Tutorial: substitutions in a modelled antibody interface with a Campylobacter acyl carrier protein

The target is an acyl carrier protein from Campylobacter; the chain shown may be only one domain of it. The binder is an antibody Fv with a heavy and a light chain. Every structure and outcome below is computed by a model, not measured in a laboratory, so whether any of these designs really binds is unknown. Residues are numbered sequentially along each chain shown.

Target sequence: MTRAEFTAWLKKLNLDKKGLSAMTGLSYNSINNWNGENKPFPSWIRSWFENYEMAQKYKALKEALGD

Starting design, heavy and light chains: VH: EVKLQQSGAELVKPGASVKLSCTASGFPIINYIIHWVKQRPGQGLEWIGRIRPKTGEIKYDPKFQGKATITVDMYSNIAYLRLTSLTSEDTAVYYCGRFLIETIRFLWGAGTTVTVSS VL: DIELTQSPSSVPVTLGESVSISCRSSTSLLLDNGITALYWFLQRPGQSPQLLIYYVSDLVSGVSDRFSGSGSGTDFTLRISRVEAGDFGVYYCLQTPTTVPTFGSGTKLEIK

In silico complex, binder last:
């Protein structure tokens, strides 16, 4: 995970670091310190973004078409 | 097995009204949006409207405001489409549909043909 | 009201060729949650409409990967590679998010 990729995920999902902090329970300062160099992004962050996207799509389908 | 069974073909005169039924089998209709779609002979699909039975929320395409009325009877598990002041423009097949979130597909009824003829 | 305009209205295609179908929306279909609520349907002759693609590019399970969707905002494309006999019919885009749902005008794919 690179800094550019992380920023692209946040933009794609219409999230910011504060929202990510609220959902993950990680401190804003910890998230803000991730740089992809001496403070690498967590190994799980890509999977988290992918699952969040799937969950958002599922919820939107249910709301619009399903129930 | 989930199904939507639609009422039979209707031959009606101009100016009359008709009420089409869509009976849900295998699921409680209260839990799901029911969609209604129109297709005139040789023409494209037109979304008429939909009802969310749990809340009673109904949305109509503006072209069908005043023409179509969507209702549901949760006890009989039937959705209805009422069409009023029928003209030749209302001659079409009318489909009801439900979205199957588990497979990301629509379940459609077989359609009800309405023919408006003098 | 959102209008969806498809082009072309019909296209004759030889089996094995590729084709692209366009859908243009009068208003952006991007939702606040980052989802673009644009769908593609195929209606084969005498059949009910079948959902092929949801959210611009997400392929429904069991639909051939010869189908792909792309686009953003107001401009969307359905691409069909190596057209097969089962691909003929009328293709519709559909929107759901910002007003009442609307089908596009339709594009008929015909054998040449």
């Amino acid at each position: 995970m690179t800094r550019a990729e992380f920023t692209a995920w946040l933009k794609k999902l219409n999230l910011d670091k504060k929202g990510l902090s609220a959902m993950t329970g990680l401190s804003y300062n910890s998230i803000n310190n991730w740089n992809g160099e001496n403070k690498p992004f967590p190994s799980w962050i890509r999977s988290w973004f992918e699952n969040y996207e799937m969950a958002q799509k599922y919820k939107a389908l249910k709301e619009a078409l399903g129930d | 097995e989930v199904k939507l069974q639609q009422s039979g073909a209707e031959l009606v005169k101009p100016g009359a009204s008709v009420k089409l039924s869509c009976t849900a089998s295998g699921f409680p209709i209260i839990n799901y949006i029911i969609h209604w779609v129109k297709q005139r002979p040789g023409q494209g699909l037109e979304w008429i409207g939909r009802i969310r039975p749990k809340t009673g929320e109904i949305k109509y395409d503006p072209k069908f405001q005043g023409k179509a009325t969507i209702t549901v009877d949760m006890y009989s598990n039937i959705a209805y489409l009422r069409l009023t002041s029928l003209t030749s423009e209302d001659t079409a097949v009318y489909y009801c549909g439900r979205f199957l979130i588990e497979t990301i597909r629509f379940l459609w009824g077989a359609g009800t043909t309405v023919t408006v003829s003098s | 009201d959102i209008e969806l305009t498809q082009s072309p209205s019909s296209v004759p295609v030889t089996l094995g060729e590729s084709v692209s179908i366009s859908c243009r929306s009068s208003t952006s279909l991007l939702l606040d949650n980052g989802i673009t609520a644009l769908y593609w349907f195929l209606q084969r002759p005498g059949q009910s409409p079948q959902l092929l693609i949801y959210y611009v590019s997400d392929l429904v399970s069991g639909v051939s990967d010869r189908f792909s969707g792309s686009g953003s905002g107001t401009d969307f494309t359905l691409r069909i590679s190596r057209v097969e006999a089962g691909d003929f019919g009328v293709y519709y885009c559909l929107q759901t998010p910002t007003t009442v749902p609307t089908f596009g005008s339709g594009t008929k794919l015909e054998i040449k």

The site lies mainly on the helical stretch from target E53 to L65, continues into G66 and D67 at the end of the chain, and includes N14 in a separate loop. It mixes greasy residues (L61, L65) with polar and charged ones (Q56, K57, K62, E63, D67). In the starting model, heavy F99, I101, I104 and F106 meet the leucines along with light Y39 and Y54, while light D58 forms a salt bridge with target K57. Each trial alters the current lead, which at first is the starting design, and a substitution is carried forward only if the prediction improves.

Trial 1. The substitution is heavy I101V, in CDR-H3. I101 rests against target Y58, L61 and K62. Relative to the current lead, predicted binding stays about the same, so I101 is kept. V101 still meets Y58 and K62 but no longer L61. Valine is slightly smaller and just as greasy, and other binder residues also cover L61, which may be why the loss costs little.

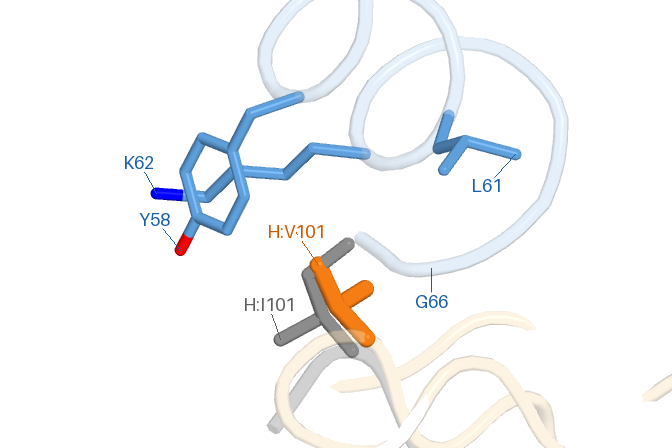
Heavy I101V, with the old side chain in gray, the new one in orange and target residues Y58, L61, K62 and G66 in blue. These views use one predicted model apiece and draw its polar contacts as dashes; only those that persist from model to model count as bonds in the text.

Trial 2. The substitution is light I35F, in CDR-L1. I35 sits against target Q56 and K57. With I35F, the modelled complex seems about as tightly bound as before, and the current lead stands. F35 keeps both neighbors and adds A60, while light D58 and P97 gain contacts with K57 and A64. The larger ring is apparently accommodated, but its extra contacts bring no clear predicted gain.

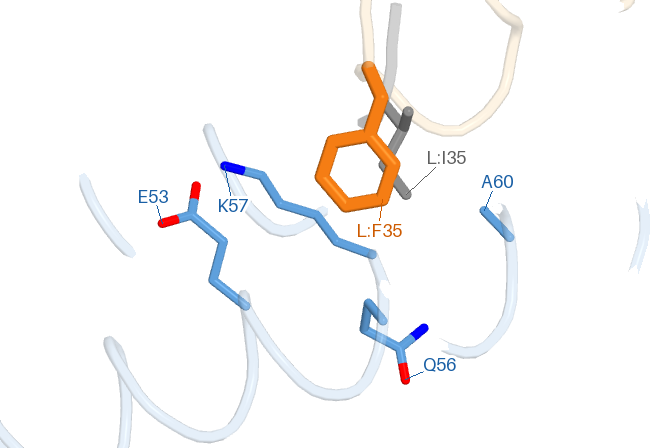
Light I35F beside target residues E53, Q56, K57 and A60.

Trial 3. The same position is tested with light I35R, again replacing the isoleucine that touches target Q56 and K57. The calculations indicate that I35R disfavors complex formation, so I35 stays. R35 still reaches Q56 and K57, but the backbone hydrogen bond from light D32 to target N14 disappears. A likely reason is charge: arginine puts a second positive group beside K57.

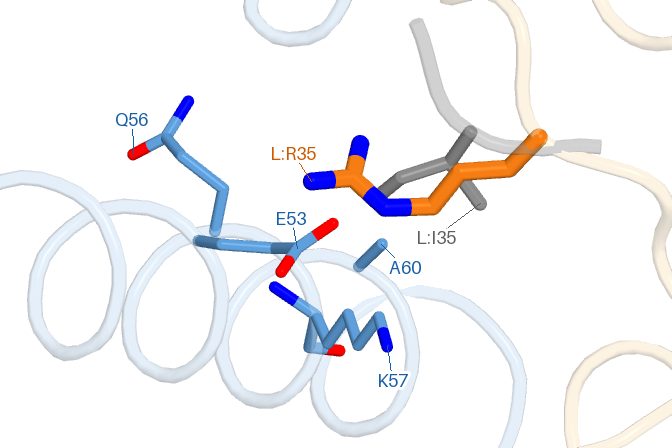
Light I35R beside target residues E53, Q56, K57 and A60.

Trial 4. Two substitutions arrive together: heavy F99W, in CDR-H3, and light Y54R, in the framework. F99 covers target L61, L65 and G66; Y54 rests on L61. With both present, the binder's hold on the target is predicted to loosen greatly, and the pair is dropped. W99 touches L61 and A64 but loses L65 and G66, and R54 has no lasting contact. Heavy H35 also loses its contacts with L65, and heavy R52 its hydrogen bond to the backbone of E63. Arginine's charge probably suits greasy L61 poorly, but the trial cannot divide the blame.

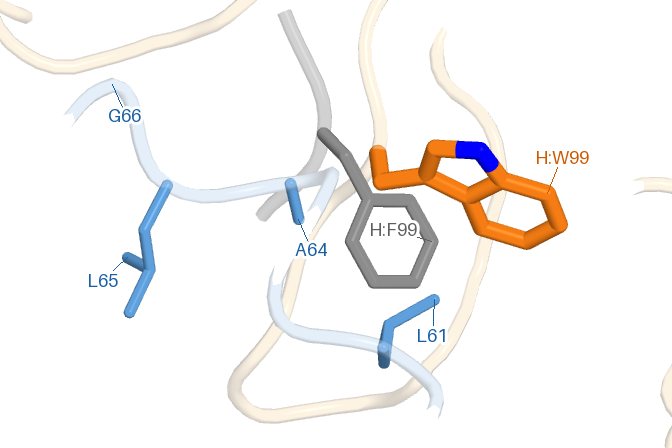
Heavy F99W, from the trial that also carries light Y54R, with target residues L61, A64, L65 and G66.

Trial 5. The substitution is heavy I33K, in CDR-H1. I33 lies against target L65 and G66, and its backbone hydrogen-bonds with that of G66. Relative to the current lead, predicted binding is about unchanged, and I33 remains. K33 keeps all of this, touches D67, and hydrogen-bonds to the backbone of E63 and A64. The new polar contacts may be offset by the cost of giving up a greasy side chain; the model does not settle it.

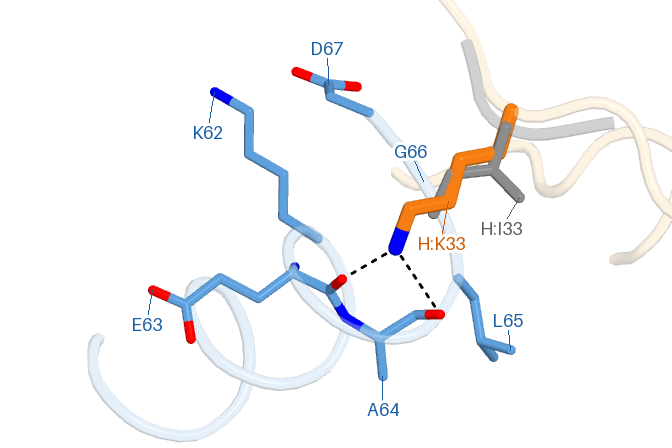
Heavy I33K with target residues K62, E63, A64, L65, G66 and D67.

Trial 6. The substitution is light D32E, in CDR-L1. D32 uses its backbone to hydrogen-bond to target N14. With D32E, the complex seems about as tightly bound in the model, and D32 is retained. E32 makes the same bond. Because the backbone forms it and both side chains are acidic, little of consequence appears to change.

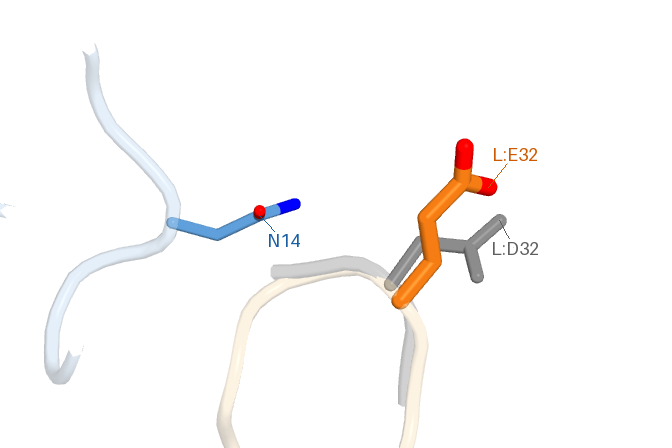
Light D32E beside target residue N14.

Trial 7. The substitution is heavy F99P. In the current lead, F99 covers target L61, L65 and G66. The calculations indicate that F99P strongly disfavors complex formation, and F99 stays. The model cannot place P99 with confidence, so its contacts cannot be read. Proline is smaller and lacks an aromatic ring, which probably leaves the leucines less well covered.

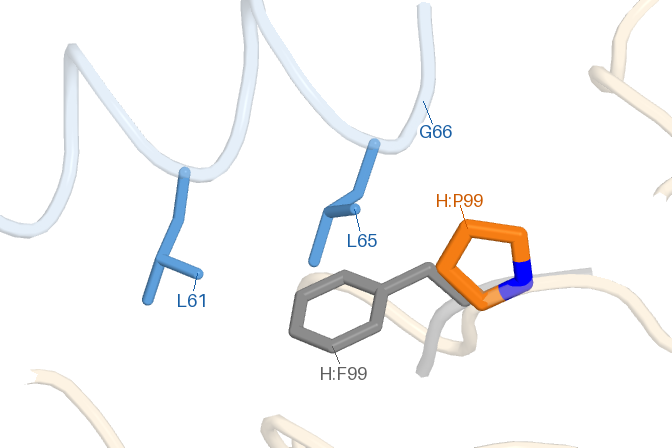
Heavy F99P with target residues L61, L65 and G66.

Trial 8. The next substitution there is heavy F99I, again replacing the ring over target L61, L65 and G66. With I99 present, the binder's hold is predicted to loosen, and F99 is kept. I99 still meets both leucines but not G66, even as light T96 gains a contact with L65. Isoleucine is greasy but smaller and not aromatic, so it probably fills the space less fully.

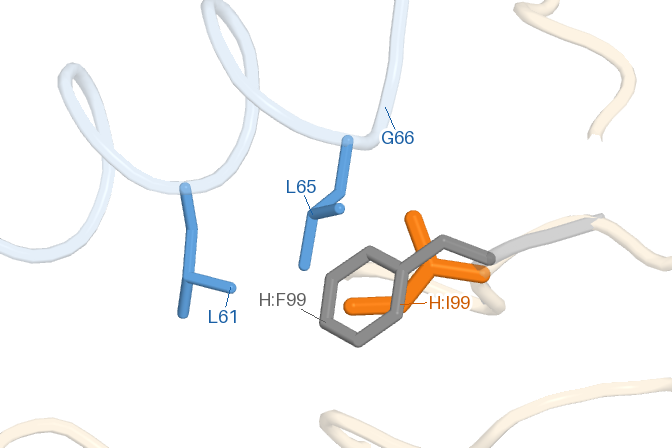
Heavy F99I with target residues L61, L65 and G66.

Trial 9. The substitution is light Y39W, in CDR-L1. Y39 rests on target L61 and L65. Relative to the current lead, predicted binding deteriorates, and Y39 remains. W39 touches the same two leucines, so the contacts do not explain the result; tryptophan's greater bulk may fit less comfortably.

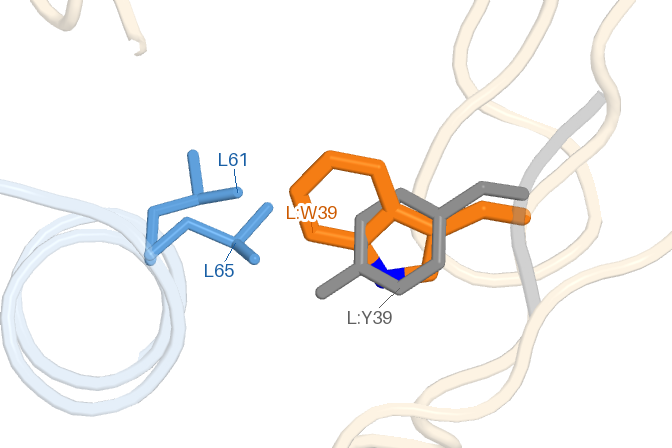
Light Y39W with target residues L61 and L65.

Trial 10. The substitution is light Y55S, in CDR-L2. Y55 lies against target K57 and L61, and its side chain hydrogen-bonds to the backbone of L61. With Y55S, the modelled complex seems more tightly bound, and S55 joins the current lead. S55 touches only K57, and heavy I33, R52 and I101 each lose a contact. In return, light N33 hydrogen-bonds to Q56 and light D58 lies closer against K57. The smaller serine may make room for these polar contacts.

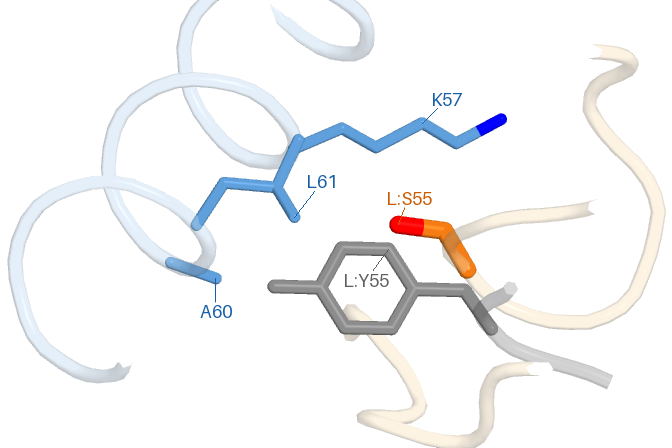
Light Y55S with target residues K57, A60 and L61.

Trial 11. The substitution is heavy F106Y, in CDR-H3. F106 rests on target L65. The calculations indicate that F106Y disfavors complex formation, so F106 stays. Y106 meets the same leucine. The ring is retained, so the likely drawback is its added polar hydroxyl in greasy surroundings.

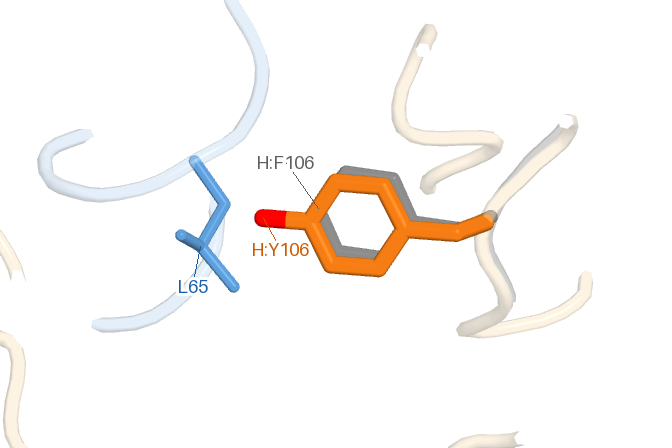
Heavy F106Y beside target residue L65.

Trial 12. The substitution is light Y39M. In the current lead, Y39 touches target L61 only. With M39 present, the binder's hold is predicted to stay about the same, and Y39 is kept. M39 reaches both L61 and L65, and heavy I101 regains L61. Methionine is greasy and flexible enough to serve here, though the added contacts bring no clear predicted benefit.

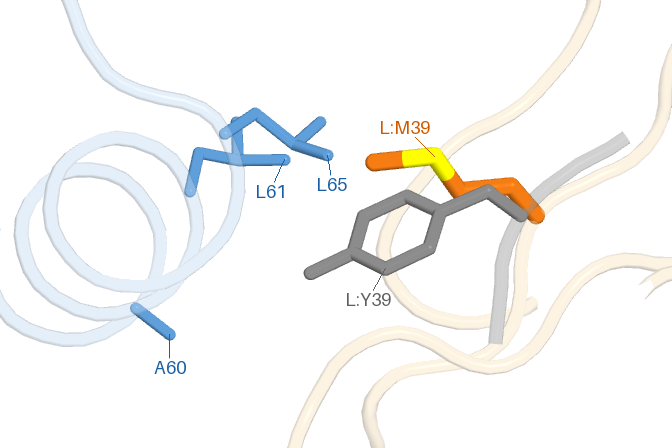
Light Y39M with target residues A60, L61 and L65.

Trial 13. Two substitutions come together: heavy Y32K, in CDR-H1, and light L30V, in CDR-L1. Y32 only grazes target D67, and L30 has no lasting contact with the target. Relative to the current lead, predicted binding improves, and both are carried forward. K32 now lies against D67 and hydrogen-bonds to its backbone; V30 still makes no lasting contact. Lysine's positive charge suits acidic D67, but the two changes were never separated, so the gain belongs to the pair.

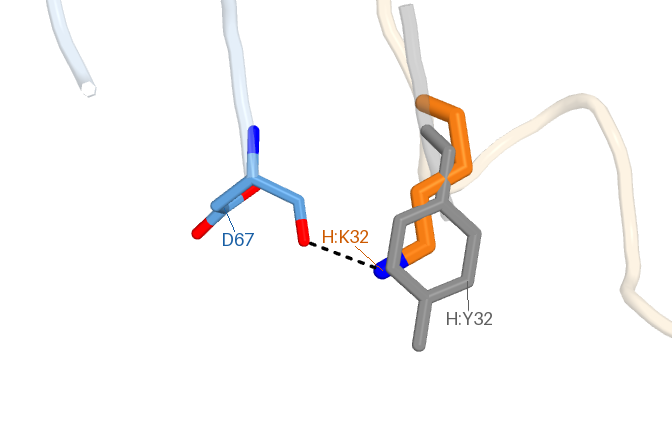
Heavy Y32K, from the trial that also carries light L30V, beside target residue D67.

Trial 14. The substitution is light P101Y, in CDR-L3. P101 makes only slight contact with target L65. With P101Y, the complex seems more loosely bound in the model, and P101 stays. Y101 lies against A64 and L65 and hydrogen-bonds to the backbone of A64, so the contacts alone would suggest the opposite. The much larger side chain may carry a cost they do not show.

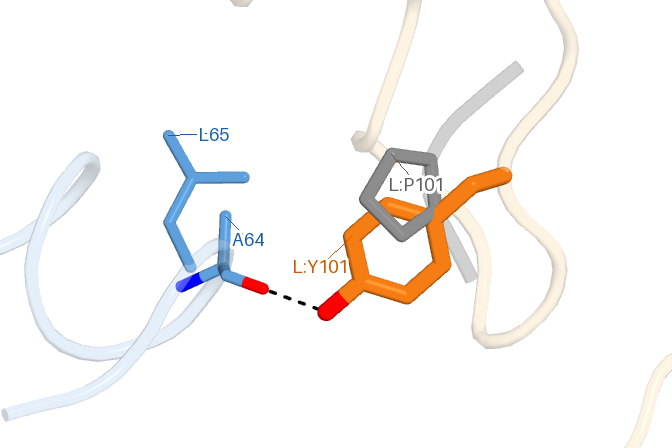
Light P101Y with target residues A64 and L65.

Trial 15. The substitution is light P97R, in CDR-L3. P97 has no lasting contact with the target. The calculations indicate that P97R favors complex formation, and R97 is carried forward. R97 makes no lasting contact either; the one recorded gain is light Y39 touching target L65 again. The contacts do not really explain this improvement.

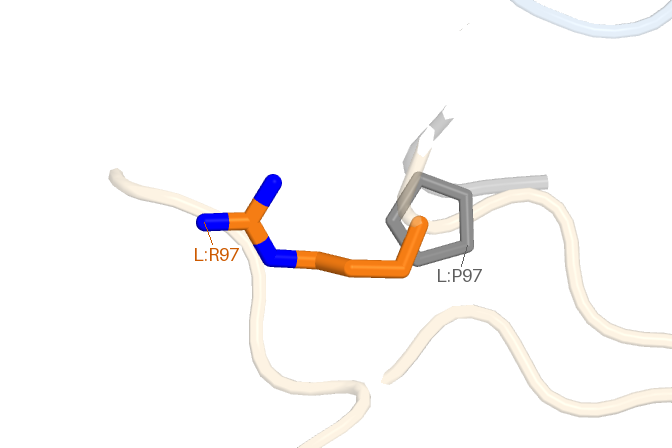
Light P97R, with no target residue close enough to be drawn.

The overall best is therefore the design carrying heavy Y32K with light L30V, Y55S and P97R. It is predicted to bind far better than the starting design.

Final design, heavy and light chains: VH: EVKLQQSGAELVKPGASVKLSCTASGFPIINKIIHWVKQRPGQGLEWIGRIRPKTGEIKYDPKFQGKATITVDMYSNIAYLRLTSLTSEDTAVYYCGRFLIETIRFLWGAGTTVTVSS VL: DIELTQSPSSVPVTLGESVSISCRSSTSLVLDNGITALYWFLQRPGQSPQLLIYSVSDLVSGVSDRFSGSGSGTDFTLRISRVEAGDFGVYYCLQTRTTVPTFGSGTKLEIK

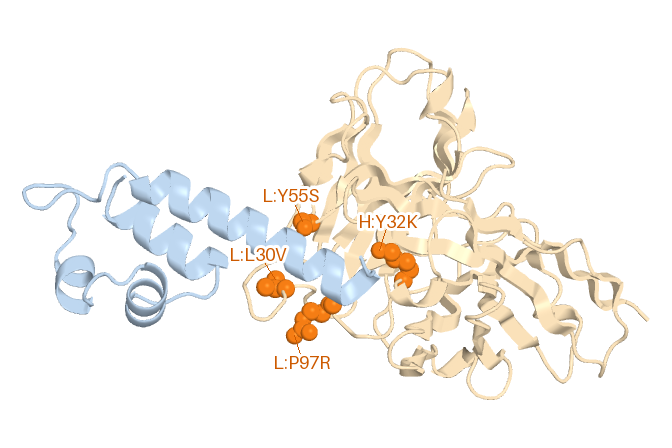
The whole final complex, with the target in pale blue, the binder in pale orange and the side chains that differ from the start as orange spheres.

What does this target want from a binder? The predictions favor a greasy, well-filled center over target L61 and L65. Heavy 99 is best left as phenylalanine: proline and isoleucine both fare worse, and tryptophan fails in a pair that leaves its own share unclear. Heavy 106 also favors phenylalanine, without tyrosine's hydroxyl. Light 39 accepts tyrosine or methionine but not tryptophan, and heavy 101 accepts isoleucine or valine.

Around K57, the predictions favor a greasy residue at light 35, where isoleucine and phenylalanine serve and arginine does not, and a small serine at light 55. Light D58, never varied, supplies the matching negative charge. At the chain end, lysine at heavy 32 is a plausible partner for D67, though its benefit is tied to light L30V, and lysine at heavy 33 brings no clear change. Avoid positive charge beside K57 and added bulk at light 101. Above all, do not simply count contacts: Y55S loses several and improves, while P101Y gains some and worsens.